# Nanobody replacements against a bacterial four helix bundle protein

A lone arginine stood among the many aspartates and glutamates of the helical binding site on the target, a bacterial four helix bundle protein. All structures and binding outcomes here were predicted from computer models of the complex, not measured.

Target sequence: MMSHNFRKLHIWNDSLELVTDCYRMTESLPSDEKFGLVSQIRRAAVSVSSNIAEGANRSSDKDFVRFLYMSKGSISELITQMEITVRLGMIKANEIEPLNDMLDKLDKSIYKLIQKLKND

Starting nanobody (VHH): EVQLVESGGGLVQAGGSLRLSCAASGFTVSDNSMYWYRQAPGKEREWVAAIFIGGSTTYADSVKGRFTISRDNSKNTVYLQMNSLKPEDTAVYYCNVRLKLPGKPSESYWGQGTQVTVSS

Computed backbone of the complex, before any changes:
Amino acid sequence: MMSHNFRKLHIWNDSLELVTDCYRMTESLPSDEKFGLVSQIRRAAVSVSSNIAEGANRSSDKDFVRFLYMSKGSISELITQMEITVRLGMIKANEIEPLNDMLDKLDKSIYKLIQKLKND
Amino acid sequence: EVQLVESGGGLVQAGGSLRLSCAASGFTVSDNSMYWYRQAPGKEREWVAAIFIGGSTTYADSVKGRFTISRDNSKNTVYLQMNSLKPEDTAVYYCNVRLKLPGKPSESYWGQGTQVTVSS
């Protein structure tokens, strides 16, 4: 069983870019949402990165896969929260599209890594 | 003062190419995610491409494989290389950044736009 150097993972680096953009986007949400959607979106974004790093540091690929699925779960949570901001009129749909496309790319990249780990 | 100045638009025949530039001042391009949007007459502004702080890029489905976003940090400039242009690419193209300036809310900044017209 071997741990992985998460700093070399493209998905970890891409997830940090995602976190930065989520923080910037949530700065434009209403102040009433500071402890609502702002907090929830930021926590979910950080969880994507944190689960990648924690899973990579586990002693087995099976554990890594479990944490990668947790990251995918946080991606689904973010997609939902972004849709909520649009339906509540806080953000325009065309303003979340770049984030949603990045989330989709990251989700697919995490899935590819999961499949590689299962086949090794 | 934050400024975004787009240039490089013009009239081009279908199948042709154009390179748009967005010269930025008042902030550092490499410290921010940067975006291209476009707006055709009578339509809503739509997202085209993004380049994130770490350099990852993403694109709307309608332009994937044809357009490339890039930046030159030494010139504080973002580019949009547009290849295989189609009449449906006809629009005013806008450069965009979201910034949190000291003492101000987070908000989007836009350039004046540059017209791209693709004739058949």
């Amino acid at each position: 069983m071997m741990s992985h150097n998460f700093r070399k993972l493209h998905i970890w680096n891409d997830s940090l870019e995602l976190v930065t953009d989520c923080y910037r986007m949530t700065e434009s949400l209403p102040s009433d949402e500071k402890f609502g959607l702002v907090s929830q979106i930021r926590r979910a974004a950080v969880s994507v990165s944190s689960n990648i790093a924690e899973g990579a540091n586990r002693s087995s690929d099976k554990d890594f896969v479990r944490f990668l699925y947790m990251s995918k779960g946080s991606i689904s949570e973010l997609i939902t929260q972004m849709e909520i901001t649009v339906r509540l009129g806080m953000i325009k749909a065309n303003e979340i599209e770049p984030l949603n496309d990045m989330l989709d790319k990251l989700d697919k990249s995490i899935y590819k890594l999961i499949q590689k780990l299962k086949n090794d | 003062e934050v400024q975004l100045v787009e240039s490089g638009g013009g009239l081009v025949q279908a199948g042709g190419s154009l390179r748009l530039s967005c010269a930025a001042s008042g902030f550092t391009v490499s410290d921010n995610s940067m975006y291209w949007y476009r707006q055709a007459p009578g339509k809503e502004r739509e997202w085209v491409a993004a380049i994130f702080i770490g350099g990852s890029t993403t694109y709307a489905d309608s332009v994937k494989g044809r357009f490339t976003i890039s930046r030159d940090n030494s010139k504080n400039t973002v580019y949009l290389q547009m290849n295989s242009l189609k009449p449906e690419d006809t629009a005013v193209y806008y450069c965009n950044v979201r910034l949190k300036l000291p003492g101000k809310p987070s908000e989007s900044y836009w350039g004046q736009g540059t017209q791209v017209t693709v004739s058949s």

Numbering runs sequentially along each chain and follows no antibody scheme. Every replacement was in the binder, and each mutant was compared with the parent sequence, meaning the best design up to that point.

## N32→K / Y35→P / R98→Q

In CDR1, N32 hydrogen-bonded to target R24 and Y35 rested against P98. R98 in CDR3 contacted target R24 and S28 and formed a salt bridge with E95. Predicted binding was far weaker, and the mutant could not be placed reliably. Lost charge pairing or strand distortion by proline may have contributed.

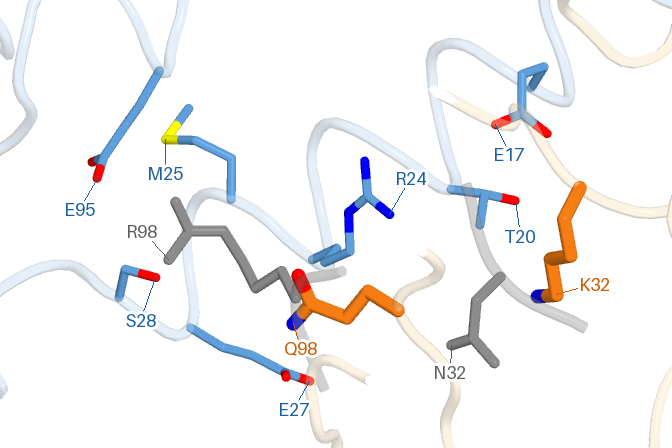
R98→Q and N32→K, with old side chains gray, new ones orange, and target residues including R24, S28 and E95 blue. The close-ups each come from a single predicted structure, whose polar contacts are dashed; the text goes by what most predictions agree on, which may be fewer bonds.

## Y59→M

Y59 in CDR2 only grazed target D101. The replacement was predicted to be tolerated, without benefit, and was not kept. Methionine remained just as peripheral.

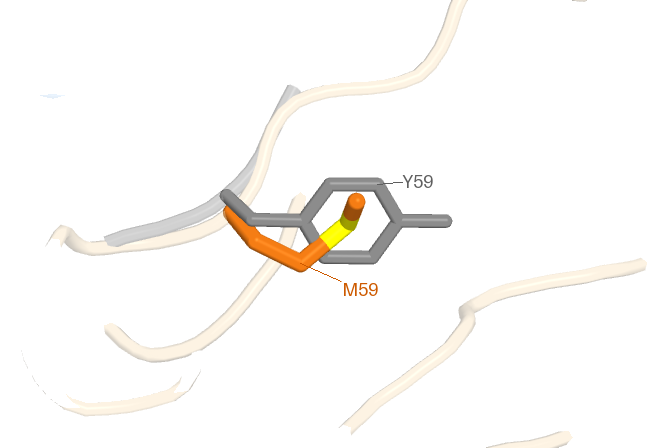
Y59→M, with no target residue close enough to draw.

## G54→N / S56→A

In CDR2, G54 brushed target E17, while S56 hydrogen-bonded to D14 and E17. This mutant was far inferior by the score. N54 reached both acids, but alanine lacked the serine's hydroxyl. Losing that group, or glycine's flexibility, could have been responsible.

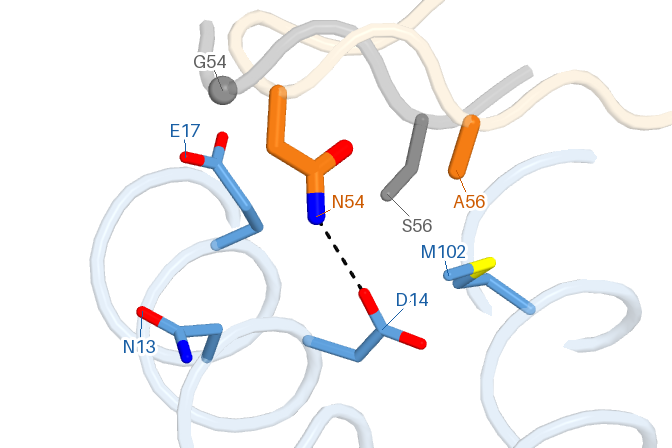
G54→N and S56→A near target D14, E17 and M102.

## F52→K

The ring of F52 in CDR2 lay against target D21 and M102. Lysine was predicted to be severely damaging. It formed a salt bridge with D21, but binder S33, T57 and T58 lost hydrogen bonds. A complementary charge apparently could not substitute for aromatic packing.

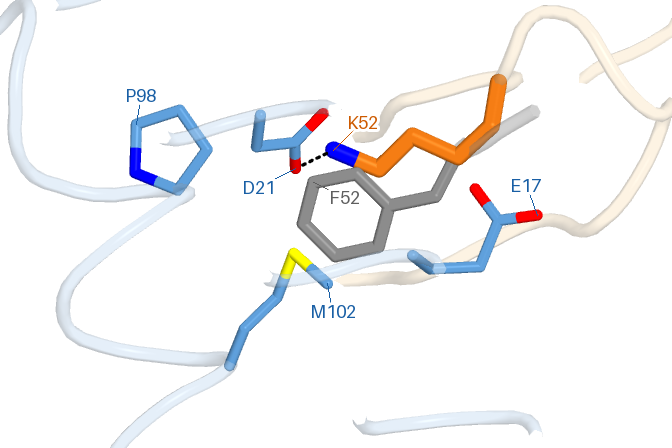
F52→K among target E17, D21, P98 and M102.

## D31→E / Y59→R

D31 in CDR1 and Y59 in CDR2 made marginal contact with target R24 and D101, respectively. Predicted binding was about the same, and the parent sequence stayed. Neither new side chain formed a salt bridge, despite suitable charges.

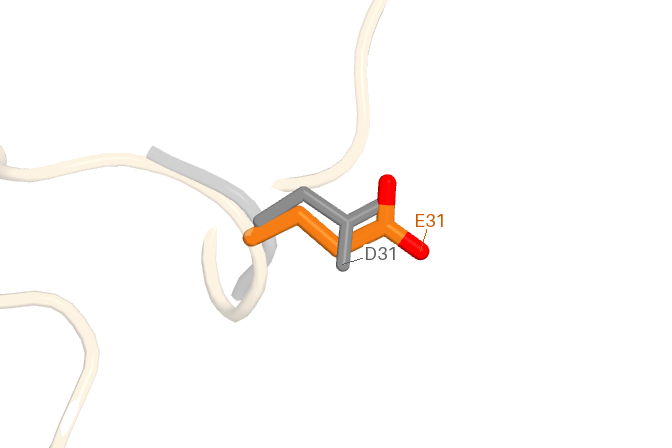
D31→E, with no target residue within drawing range.

## T57→K

T57 in CDR2 hydrogen-bonded to target K105 through its backbone. The mutant was equivalent by the score and was not adopted. Lysine preserved the bond, probably because it required no particular side chain.

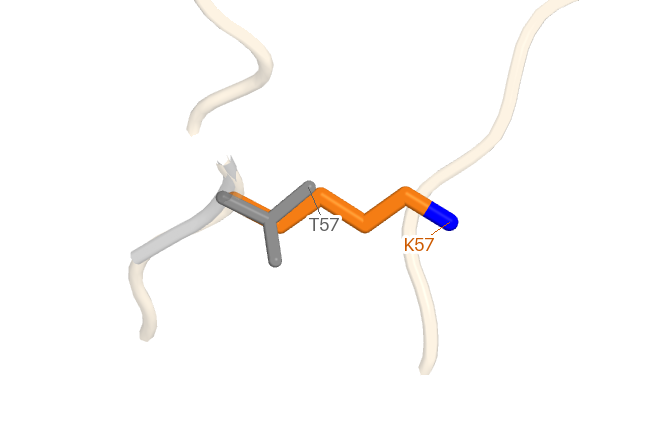
T57→K, with no target residue near enough to appear.

## S33→Y / F52→V

S33 in CDR1 hydrogen-bonded to target D21, and F52 covered D21 and M102. Together the replacements made predicted binding much weaker. No dependable complex emerged. Tyrosine may have crowded the interface, or valine may have left a gap.

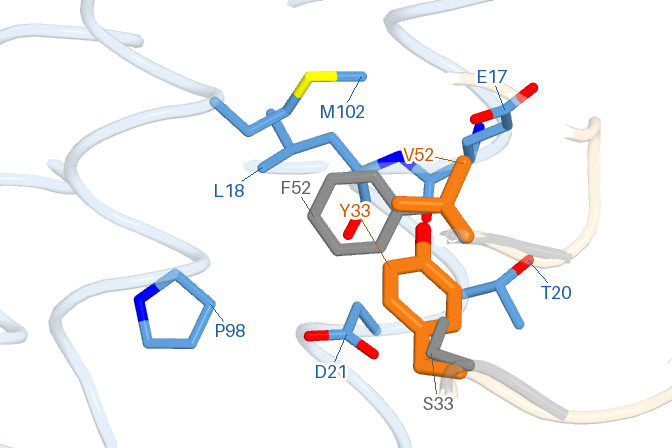
S33→Y and F52→V, overlaid on the parent's pose, near target D21, P98 and M102.

## S56→R / K100→Y

S56 bonded to target D14 and E17, while K100 in CDR3 leaned on E27. The pair was predicted to be highly damaging. The binder's placement became uncertain, so contacts could not explain the result.

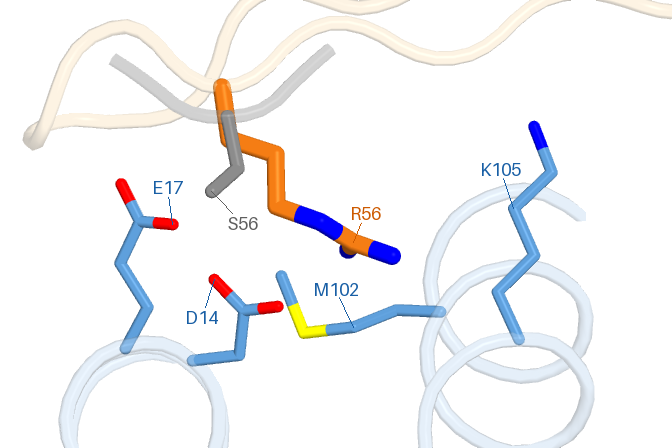
S56→R near target D14, E17, M102 and K105.

## S33→K / G54→H / S106→K

S33 bonded to target D21, and G54 skimmed E17. S106 in CDR3 bonded to the target's R24 backbone and touched E27 and S28. By the score, the mutant was greatly inferior. It had no reliable binding orientation, perhaps because three small residues became bulky at once.

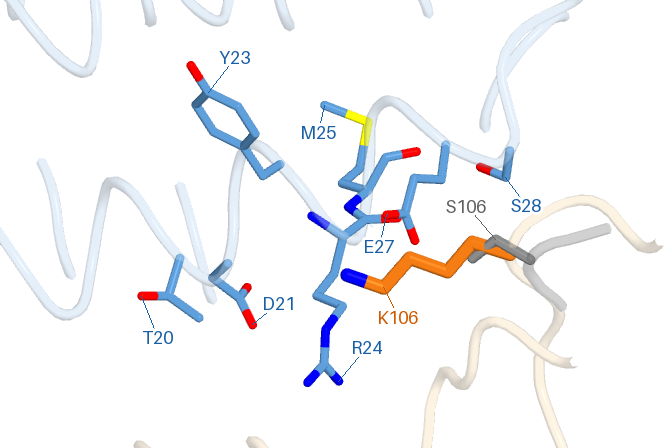
S106→K, overlaid on the parent's pose, near target R24, E27 and S28.

## D31→I / I53→Q / P105→R

D31 grazed target R24, I53 in CDR2 grazed T20, and P105 in CDR3 had no consistent contact. Predicted binding was stronger, and this mutant became the parent sequence. R105 hydrogen-bonded to the target's S28 backbone, and the backbone of binder R98 gained a bond to R24. I31 and Q53 stayed peripheral. No single replacement could be credited.

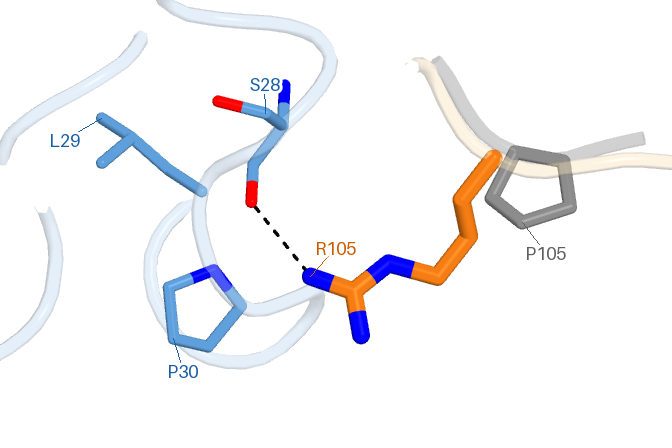
P105→R beside target S28, L29 and P30.

## R105→P / S106→G

R105 bonded to the target's S28 backbone, and S106 sat against E27 and S28. These replacements were predicted to be advantageous and were carried forward. The restored proline hardly reached the target, but the G106 backbone hydrogen-bonded to S28 and to the E27 backbone. Proline followed by glycine may have shaped the loop for closer main-chain contact.

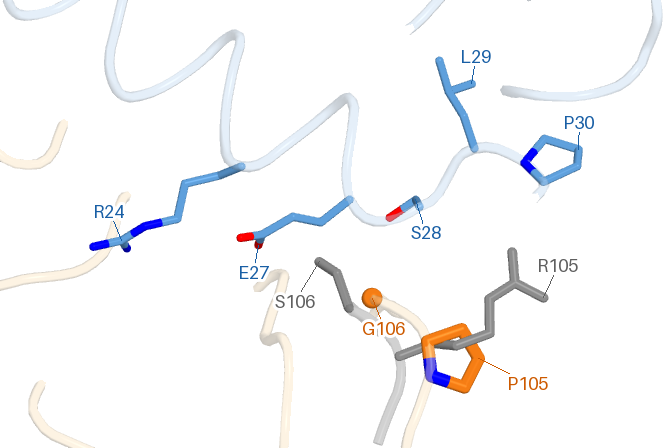
R105→P and S106→G near target R24, E27 and S28.

## G106→R

G106 held target E27 and S28 through its backbone alone. The arginine mutant was superior by the score and became the parent sequence. R106 retained those bonds, lay along target R24 and E27, bonded to the R24 backbone and formed a salt bridge with E27. These gains apparently outweighed the nearby positive charge of R24 and the contacts lost by binder N32, Y35 and K100.

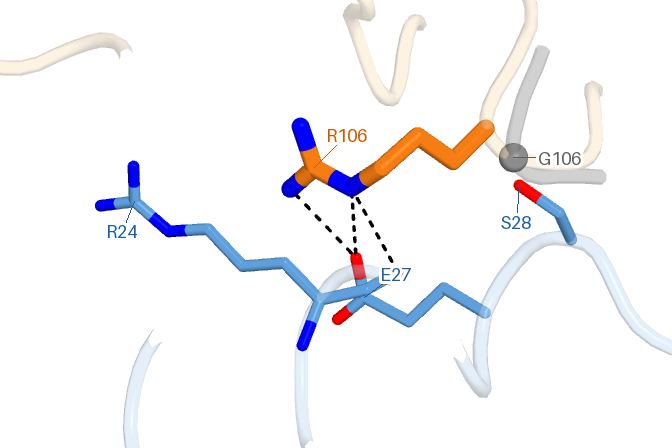
G106→R beside target R24, E27 and S28.

## R106→S

R106 engaged target R24, E27 and S28. With the original serine restored, predicted binding was far weaker. Serine still bonded to the R24 backbone and touched E27, but lost the salt bridge and the main-chain bonds shared by glycine and arginine, which probably explained the decline.

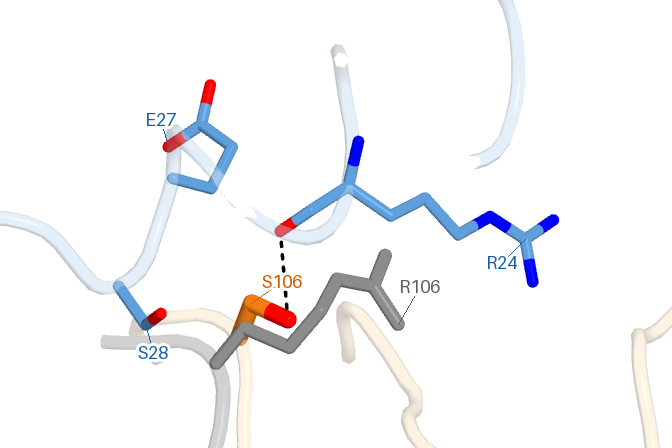
R106→S beside target R24, E27 and S28.

## F52→S

F52 now nestled among target E17, D21, P98 and M102. Serine was predicted to be very damaging. It kept only a faint contact with E17, and binder G55 and S56 lost their backbone bonds to that residue. The ring likely both filled space and positioned CDR2.

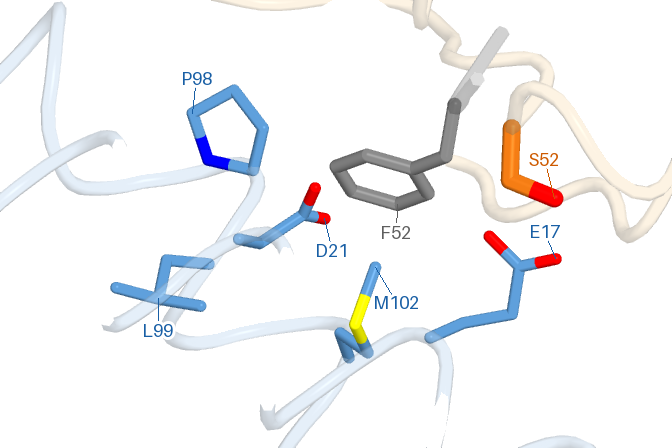
F52→S among target E17, D21, P98 and M102.

## T58→V

T58 in CDR2 rested on target D101. Predicted binding was essentially unchanged, so threonine stayed. Valine, similar in shape but nonpolar, also reached P98 and M102, suggesting that the hydroxyl was dispensable.

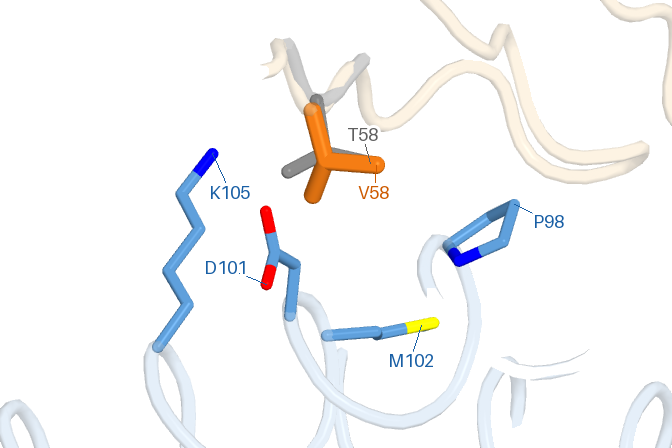
T58→V near target P98, D101 and M102.

## S33→R / G55→A

S33 bonded to target D21, and the backbone of G55 in CDR2 bonded to E17. The result was far inferior by the score. R33 paired with D21 but approached the positive R24, A55 lost contact, and binder F52 no longer packed against D21 or P98. Crowding, repulsion or an altered turn could each have contributed.

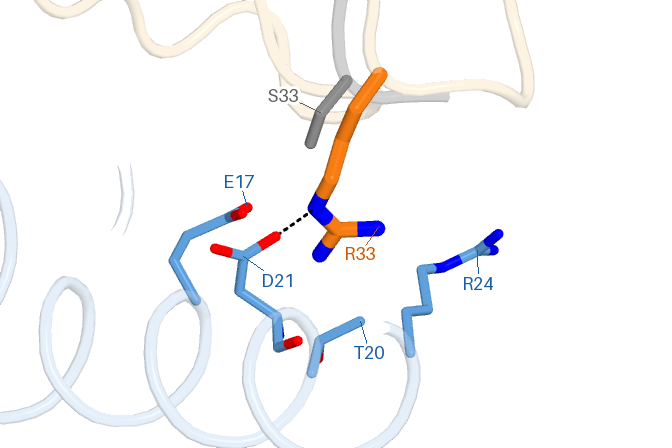
S33→R near target T20, D21 and R24.

## Q53→V / R106→S

Q53 lay against target T20, while R106 held R24, E27 and S28. This combination gave much weaker predicted binding. V53 left T20, and S106 touched E27 and S28 without bonding. Since R106→S alone had a large predicted cost, valine's effect remained unclear.

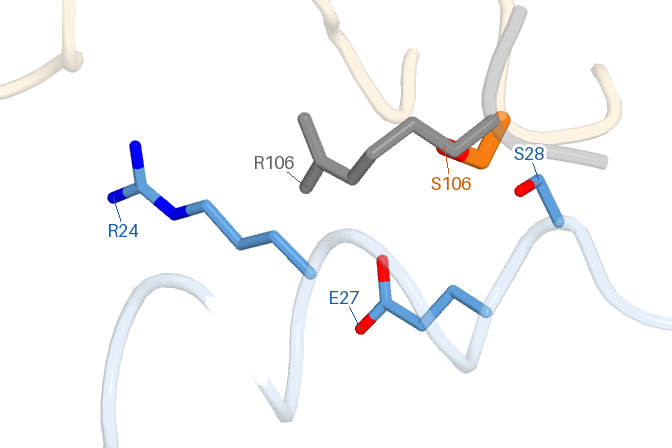
R106→S in the double mutant, near target R24, E27 and S28.

## D31→I / I53→Q / S106→R: the final design

The best design was the G106→R mutant, which differed from the start at these three positions. Its predicted binding was far stronger than that of the starting nanobody, and its interface was modelled with confidence.

Final sequence: EVQLVESGGGLVQAGGSLRLSCAASGFTVSINSMYWYRQAPGKEREWVAAIFQGGSTTYADSVKGRFTISRDNSKNTVYLQMNSLKPEDTAVYYCNVRLKLPGKPRESYWGQGTQVTVSS

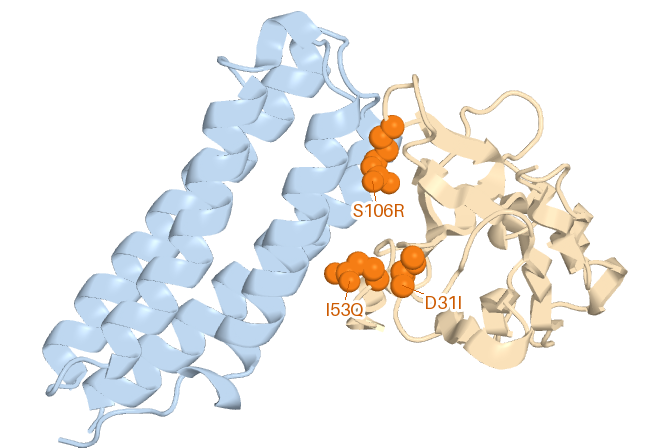
The final complex, with the target pale blue, the binder pale orange and side chains differing from the start as orange spheres.

## What this target wants from a binder

The predictions favored arginine at binder position 106, combining a salt bridge to target E27 with backbone bonds to E27 and S28. At position 52 they favored phenylalanine, spanning target E17, D21, P98 and M102, over lysine or serine. These two positions had the clearest support from single replacements.

Small binder residues S33, G54, G55 and S56 supplied hydrogen bonds to target D21 and E17. Every mutant altering them had much weaker predicted binding, although none isolated one replacement. Framework residues Y37, R45 and W47 contacted the target from N94 to D101 but were never varied, while positions 57 to 59 tolerated the replacements tried.

Despite the acidic surface, the predictions did not favor adding positive charge indiscriminately. They argued against trading the F52 ring for a salt bridge, enlarging the small residues around it, or shortening R106 to serine.